# Antibody Fv variants against a MoaD family protein

The target was a MoaD family protein from the TACK group.

Target sequence: MRVKVKTFATLRDITGGIIHDIEVRDGSKLRDVLEEVFNLYPDLRDEVLDDEGSLKSGYRLLVNGREATHIGGFDLEVKDGDVIALFPPVAGG

Starting Fv, with each chain numbered sequentially: VH: QVQLQQPGTELVNPGASLKMSCKTSGYTVTDHDIHWVKQTPGQGLEWIGAIQPYNGRASYSQKFKGKATLTTDTSSSTAYMQLSSLTSEDSAVYYCARLFTISLDYWGQGTSVTVSS VL: QIVLTQSPSSLAVSVGEKVTLSCKSSQSYPPNSPYKNYLAWYQQKSGRSPKLLLHWADKRESGVPDRFTGSGSGTDFTLTISSVKAEDLAVYYCQQYYGHRLTFGGGTKLEIK

Structure prediction before any mutation:
Amino acid sequence: MRVKVKTFATLRDITGGIIHDIEVRDGSKLRDVLEEVFNLYPDLRDEVLDDEGSLKSGYRLLVNGREATHIGGFDLEVKDGDVIALFPPVAGG
Amino acid sequence: QVQLQQPGTELVNPGASLKMSCKTSGYTVTDHDIHWVKQTPGQGLEWIGAIQPYNGRASYSQKFKGKATLTTDTSSSTAYMQLSSLTSEDSAVYYCARLFTISLDYWGQGTSVTVSS
Amino acid sequence: QIVLTQSPSSLAVSVGEKVTLSCKSSQSYPPNSPYKNYLAWYQQKSGRSPKLLLHWADKRESGVPDRFTGSGSGTDFTLTISSVKAEDLAVYYCQQYYGHRLTFGGGTKLEIK
Repeated sequence: MRVKVKTFATLRDITGGIIHDIEVRDGSKLRDVLEEVFNLYPDLRDEVLDDEGSLKSGYRLLVNGREATHIGGFDLEVKDGDVIALFPPVAGG
Repeated sequence: QVQLQQPGTELVNPGASLKMSCKTSGYTVTDHDIHWVKQTPGQGLEWIGAIQPYNGRASYSQKFKGKATLTTDTSSSTAYMQLSSLTSEDSAVYYCARLFTISLDYWGQGTSVTVSS
Repeated sequence: QIVLTQSPSSLAVSVGEKVTLSCKSSQSYPPNSPYKNYLAWYQQKSGRSPKLLLHWADKRESGVPDRFTGSGSGTDFTLTISSVKAEDLAVYYCQQYYGHRLTFGGGTKLEIK
């Protein structure tokens, strides 16, 4: 199945673009999609995850416009055609 | 229809510089990296480097650092490679190609460069 | 830096024969991912640009005939042509991706007797 991953603002400097099509197995979870993205762009992992593997403070991860923490976090099962968006913290903080 | 168009041949003098083009069409140029590949007879395909048109950032194989310079003009959907201080060892066919995730799905027809005295 | 070693460097076969081409990598990529392999195969006919045949080690590009199959994982990969046709005369290259960078194998020249 295919999902779309969008990186925004300063994260584009790591990924070289805004939209990336990611192919994963049926039944994959959000963590599996993110791991594939990190394999494509290794510097992104250290940018967005802390040493414990959690999303760093101030970063936002949305699935189809909803905050992932509200709908299952990294354990959320993704579906074909899902749109995942990753935002860095806002400037000034 | 995705296309990458390159000039067919270039004859250049030793010591000169050459800037060759790779004009893309049929897709949004900022969505895909452009890779450059050298092919000399008997040595196969050799990766030169890549450029991200979105941000203009380039990376190079160590062998081509200082030899090749990659740029883009996103307003014209064109990628460029400049080769400096040309010698006979630079005579080759040079390809541009579009990256799709991990592979090069569309290739230009190649520019045949001959460096002659 | 990843090095790809292809073997044999050349071979000649008759139409209808099965061929197996080897690509060995000095390092797997991505690391510790046995079902995802960032490896591609290309066909290049004389005087032409390379053409993508397979990506992800074993996934055929659209329009590529079923006789071309890819297999392997980690560091050992193969391209198999189950029944060679005259039109398969070409040089075959493997390629690995690792973090915005590519490397190519040295190629295998397939000739038709």

All structures and binding outcomes described here were predicted by computation, and none was measured.

## 1. VL Y35F + VL Y97Q

Predicted affinity fell when VL Y35F + VL Y97Q was introduced into the starting Fv, the first parent sequence. VL Y35 (CDR-L1) had rested against target R25, while VL Y97 (CDR-L3) had contacted target L40 and hydrogen-bonded to its backbone. The variant gave no reliable binding geometry, and the loss could not be assigned to either the missing hydroxyl at VL 35 or the missing ring at VL 97.

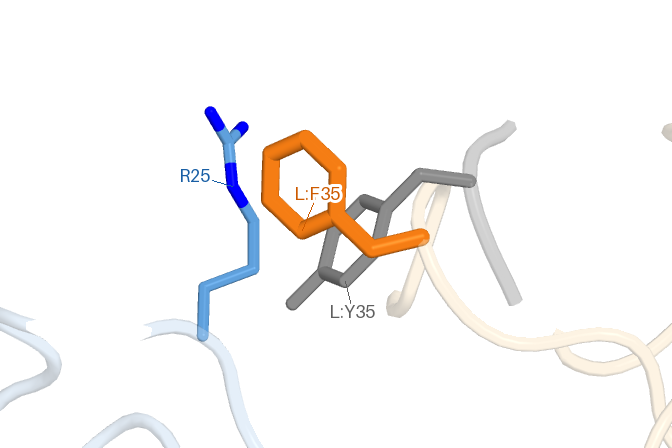
VL Y35F near target R25, with the old side chain in gray, the new one in orange and the target in blue. Dashes in these pictures mark polar contacts in a single prediction; the discussion ignores those that don't recur across predictions.

## 2. VL Y35P + VL K36Y

The variant VL Y35P + VL K36Y came out behind the parent sequence in the prediction. These CDR-L1 neighbors had both met the target: VL Y35 at R25, and VL K36 at E23 and E36, with a hydrogen bond to the E23 backbone. The new contacts were uncertain. Proline may have distorted the loop, or tyrosine may have suited the acidic patch poorly.

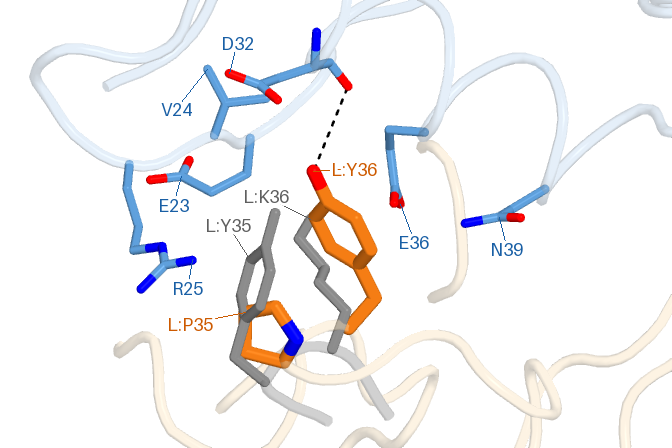
VL Y35P + VL K36Y with nearby target residues, including E23, R25 and E36.

## 3. VH I102R

VH I102R underperformed the parent sequence in silico by a wide margin. The CDR-H3 isoleucine had only grazed target L40, yet the variant could not be placed reliably on the target. A long, charged side chain was perhaps hard to accommodate beside that leucine, or isoleucine may have supported the shape of the loop.

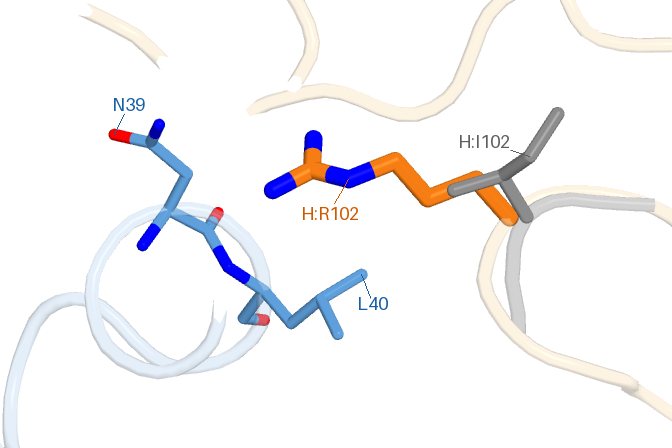
VH I102R superimposed on the parent pose, near target N39 and L40.

## 4. VH Y54N + VH I102Y

With VH Y54N + VH I102Y, predicted affinity fell sharply. The first mutation removed a CDR-H2 ring that had lain against target R12, a generally favorable pairing of an aromatic with a cation. The second added bulk where isoleucine had lightly touched target L40. No dependable complex emerged, and either mutation could have been responsible.

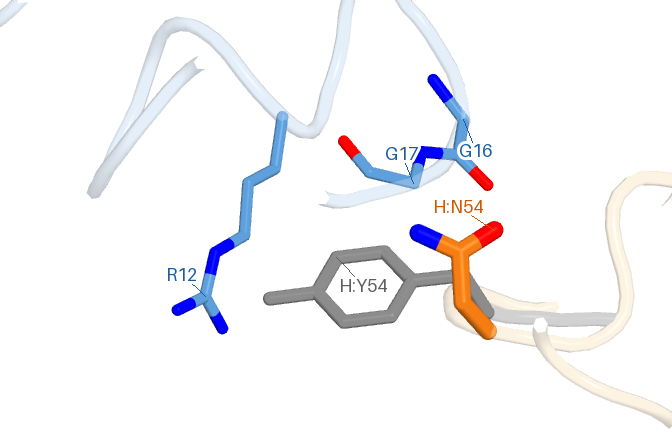
VH Y54N overlaid on the parent pose, with target R12, G16 and G17.

## 5. VH R57T + VH F100E

VH R57T + VH F100E was predicted to be harmless but brought no gain, so the parent sequence was retained. In CDR-H2, threonine lost the hydrogen bond from VH R57 to the backbone of target D13. In CDR-H3, where VH F100 had made no persistent contact, glutamate hydrogen-bonded to the backbone of target D21 but brought its negative charge close to that aspartate. Elsewhere, VL W56 gained contact with target E23, and VL Y97 lost its packing against target L40. These effects may have roughly cancelled.

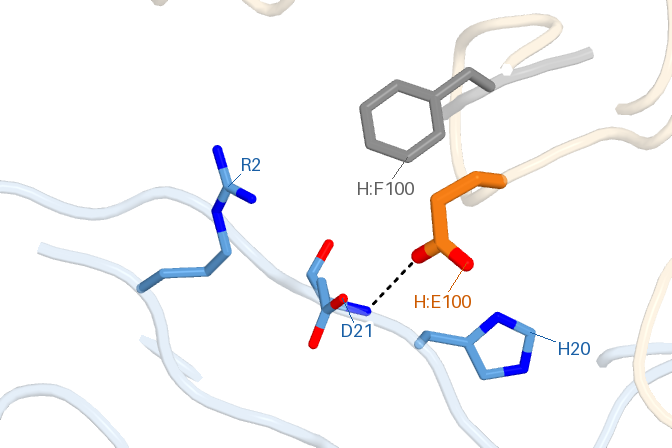
VH F100E with target R2, H20 and D21.

## 6. VL K36N

Predicted affinity rose with VL K36N, and this variant became the parent sequence. The CDR-L1 lysine had lain against target E23 and E36 and bonded to the E23 backbone. Asparagine gave up target E23 but stayed against E36 and formed a hydrogen bond to it. A short, neutral amide thus seemed to fit better than a flexible cation, even among acidic residues.

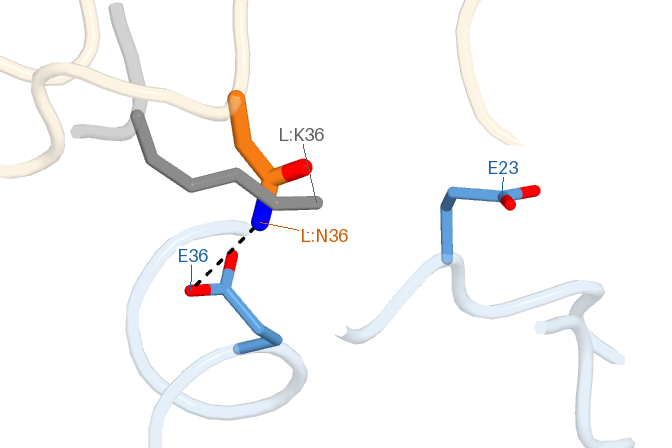
VL K36N with target E23 and E36.

## 7. VH N55L + VH R57K

The CDR-H2 pair VH N55L + VH R57K came out far behind in the prediction. VH N55 had only brushed target R12 and D13, whereas leucine pressed against D13 and G16. VH 57 remained in marginal contact with target D13. The Fv shifted, bringing VH Y54 against target G16 and G17, and VL Y38 against target E36. However, VH D31 left target I18, and VL H100 lost both its bond to the target I14 backbone and its contact with T15. Placing a hydrophobic group beside an aspartate may have cost more through this displacement than it gained.

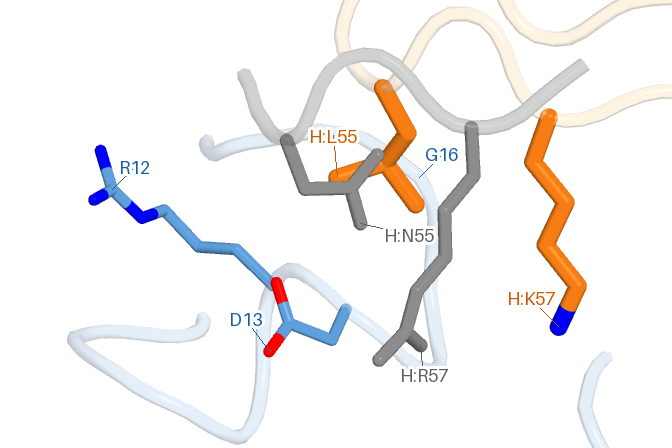
VH N55L + VH R57K with target R12, D13 and G16.

## 8. VH I102L + VL S33H

VH I102L + VL S33H was predicted to be strongly harmful. Both original residues had made only glancing contacts, VH I102 with target L40 and VL S33 (CDR-L1) with target E36 and N39. The variant's binding mode was unresolved, and the contacts did not explain so large a loss. Histidine may have been too bulky, or CDR-H3 may have depended on the β-branched shape of isoleucine.

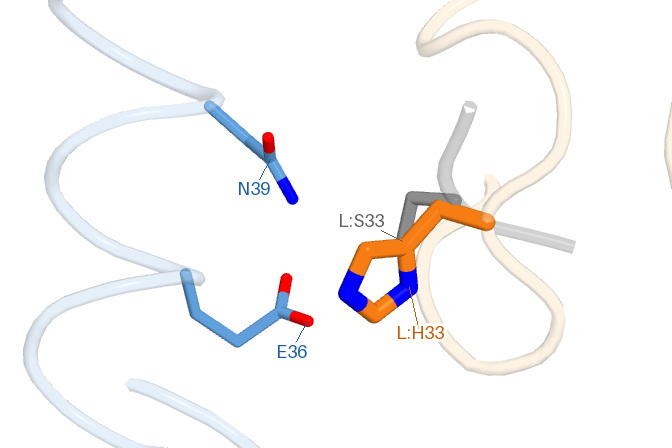
VL S33H superimposed on the parent pose, beside target E36 and N39.

## 9. VL N36G + VL Y38R

A steep fall in predicted affinity followed VL N36G + VL Y38R. In CDR-L1, glycine removed the amide that had bonded to target E36. Arginine replaced a tyrosine that had covered target N39 and L40 and hydrogen-bonded to the L40 backbone. No trustworthy pose was obtained, but a flexible, charged side chain was plausibly a poor substitute for a ring against leucine.

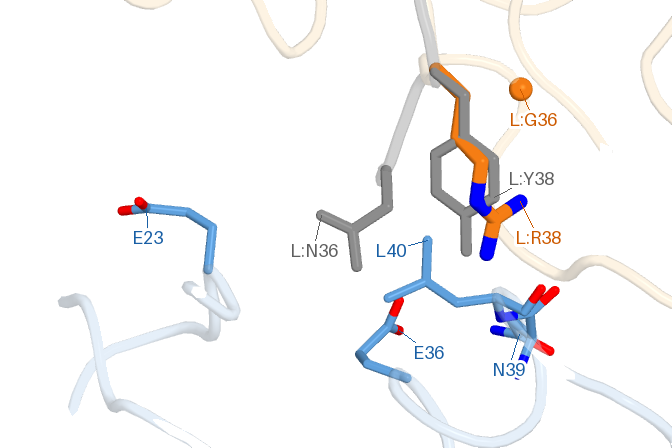
VL N36G + VL Y38R overlaid on the parent pose, with target E23, E36, N39 and L40.

## 10. VH Q52N + VH P53V

VH Q52N + VH P53V greatly outperformed the parent sequence in silico, and both CDR-H2 mutations were carried forward. VH Q52 had leaned against target G16, whereas the shorter asparagine hydrogen-bonded to the backbone of target R12. VH D31 also gained a salt bridge to target R12, and VH F100 gained contact with target I19. Neither proline nor valine at VH 53 engaged the target consistently, although removing proline may have let the loop settle differently. The two contributions were not separated.

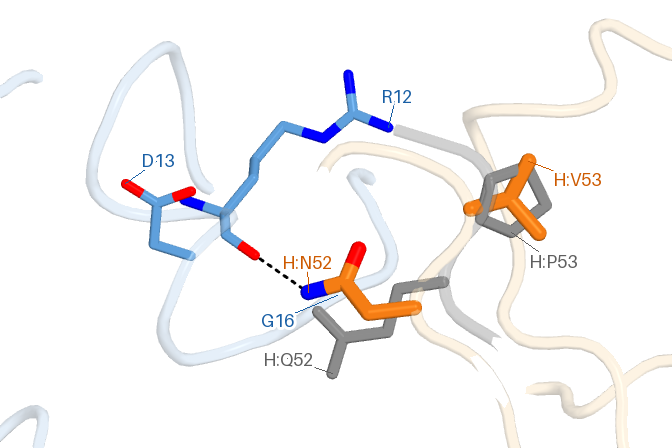
VH Q52N + VH P53V with target R12, D13 and G16.

## 11. VH N55D + VL Y35R

The prediction put VH N55D + VL Y35R far behind the new parent sequence. By this stage VH N55 hydrogen-bonded to target D13, and VL Y35 still lay against target R25. Each mutation would have set like charges together, aspartate by aspartate and arginine by arginine. Repulsion was a reasonable but unconfirmed explanation, since the variant had no well-defined pose.

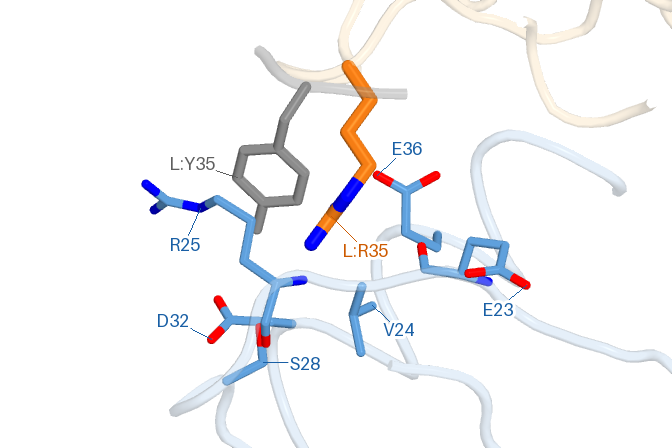
VL Y35R superimposed on the parent pose, among target residues including E23, V24 and R25.

## 12. VL Y38A + VL K59R

VL Y38A + VL K59R underperformed severely in silico. Alanine removed the ring that had met target N39 and L40, along with its bond to the L40 backbone. In CDR-L2, arginine preserved the charge of VL K59, which had contacted target E23. The complex could not be modelled with confidence. Loss of the tyrosine seemed the likelier cause, in keeping with variant 9, although VL Y38 was never mutated alone.

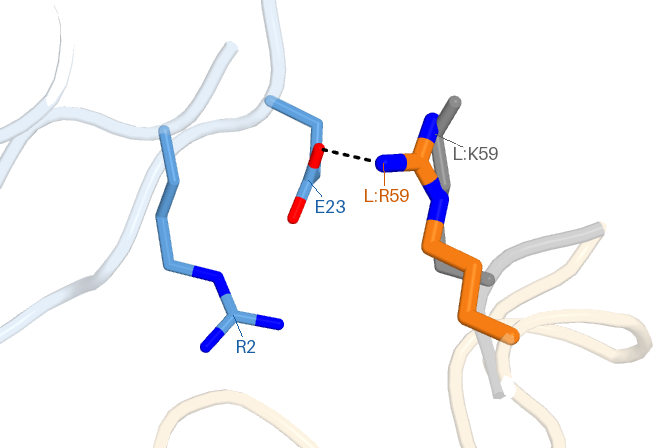
VL K59R with target R2 and E23.

## 13. VH D33N

The single mutation VH D33N was predicted to be harmful. The CDR-H1 aspartate had skimmed target T15, G16 and G17. Asparagine instead bonded to the backbone of target N39, with the Fv in a different pose. The new bond therefore belonged to another binding arrangement, suggesting that the carboxylate had helped to favor the original one.

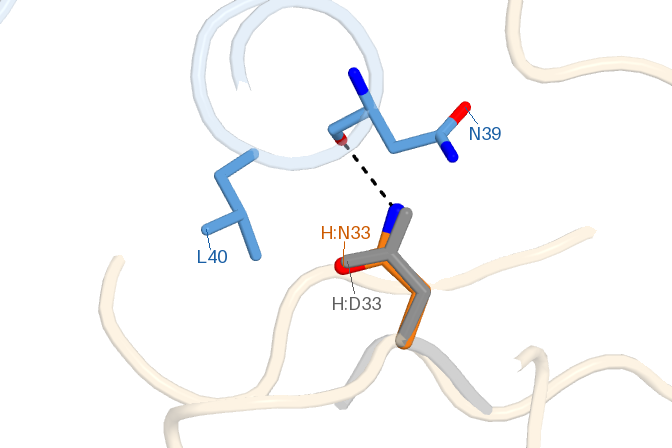
VH D33N near target N39 and L40, with the parent Fv superimposed on the new pose.

## 14. VH H32Y + VH F100N

VH H32Y + VH F100N came out ahead in the prediction and became the parent sequence. In CDR-H1, histidine had scarcely reached target G17, whereas tyrosine lay against target I19. VH F100 had contacted target I19 and D21, and asparagine kept the D21 contact while adding a hydrogen bond to it. VH D31 gained packing and a backbone-to-backbone bond with target I19, and VH D33 settled against target G16.

In exchange, VH D31 lost its salt bridge to target R12 and its packing against I18, and VH Y54 lost a bond to the target A9 backbone. The mutations may have worked together, with a ring covering the hydrophobic isoleucine and an amide engaging the aspartate without the charge conflict of variant 5.

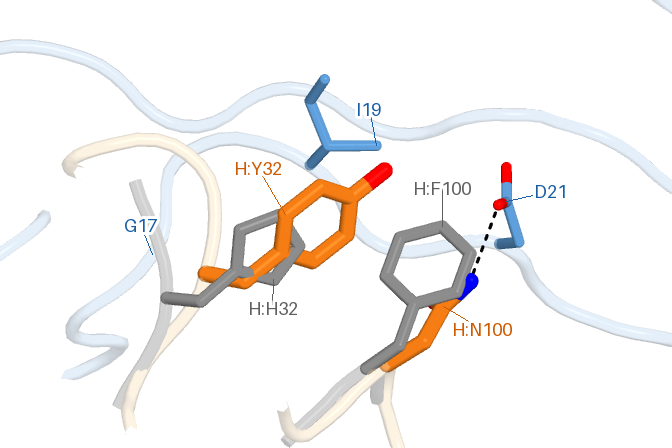
VH H32Y + VH F100N with target G17, I19 and D21.

## 15. VH D31V + VH Y32R

Predicted affinity fell steeply with VH D31V + VH Y32R. The backbone of VH D31 had paired with that of target I18 and I19, but valine kept only a faint contact with I19. Arginine traded the tyrosine's packing against target I19 for a salt bridge to D21. The Fv shifted, VH D33 lost its bond to the target G17 backbone, and VH Y54 left target A9 and T10. The salt bridge apparently could not compensate for the disrupted CDR-H1 pairing.

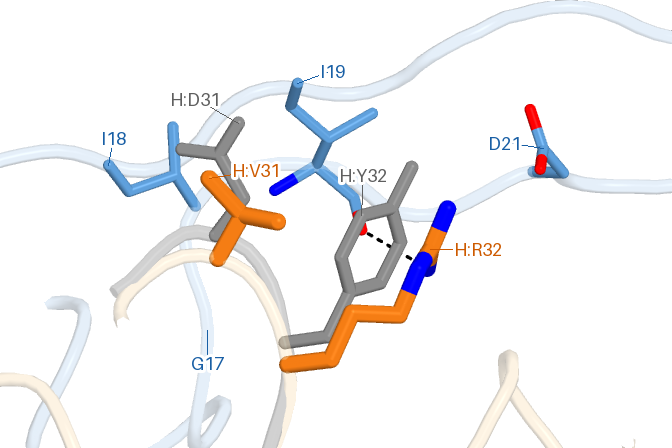
VH D31V + VH Y32R with target G17, I18, I19 and D21.

## Final design and target preferences

The best design was variant 14, which carried VH H32Y + VH Q52N + VH P53V + VH F100N + VL K36N. It far outperformed the starting Fv in silico, and its interface was predicted with confidence.

Final sequence: VH: QVQLQQPGTELVNPGASLKMSCKTSGYTVTDYDIHWVKQTPGQGLEWIGAINVYNGRASYSQKFKGKATLTTDTSSSTAYMQLSSLTSEDSAVYYCARLNTISLDYWGQGTSVTVSS VL: QIVLTQSPSSLAVSVGEKVTLSCKSSQSYPPNSPYNNYLAWYQQKSGRSPKLLLHWADKRESGVPDRFTGSGSGTDFTLTISSVKAEDLAVYYCQQYYGHRLTFGGGTKLEIK

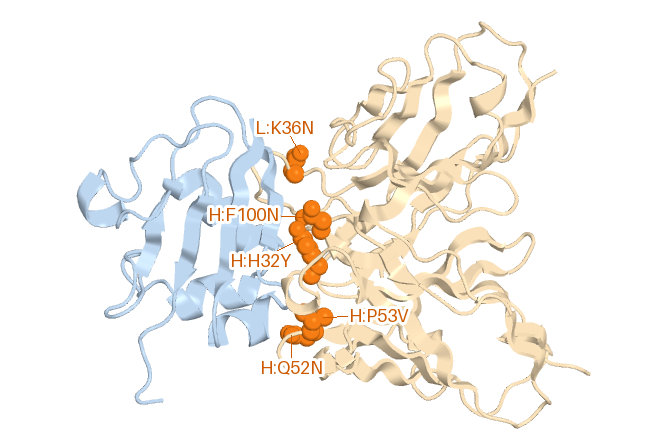
The final complex, with the target in pale blue, the Fv in pale orange and side chains that differ from the start as orange spheres.

The predictions favored aromatic side chains across the interface: VH Y32 against target I19, VH Y54 against target A9, T10, R12 and D13, VL Y35 against target V24 and R25, and VL Y38 and VL Y97 against target L40. Hydrogen bonds to the target backbone accompanied this packing, notably from VH D31 and VH D33 to target G17–I19 and from VL H100 to target I14.

At polar sites, they favored short, neutral amides: VH N52 at the target R12 backbone, VH N55 at target D13 and VH N100 at target D21. VL K36N was the only gain isolated to a single mutation, although in the final model target E36 was bonded by VL S33 and VL Y38 instead.

The predictions disfavored every variant that replaced VH I102, VL Y35 or VL Y38, as well as neutralization of VH D33. They also argued against placing like charges beside target D13 or R25, and against new contacts that displaced existing backbone bonds. Because most mutations were tested in pairs, most of these position-specific preferences remained inferences.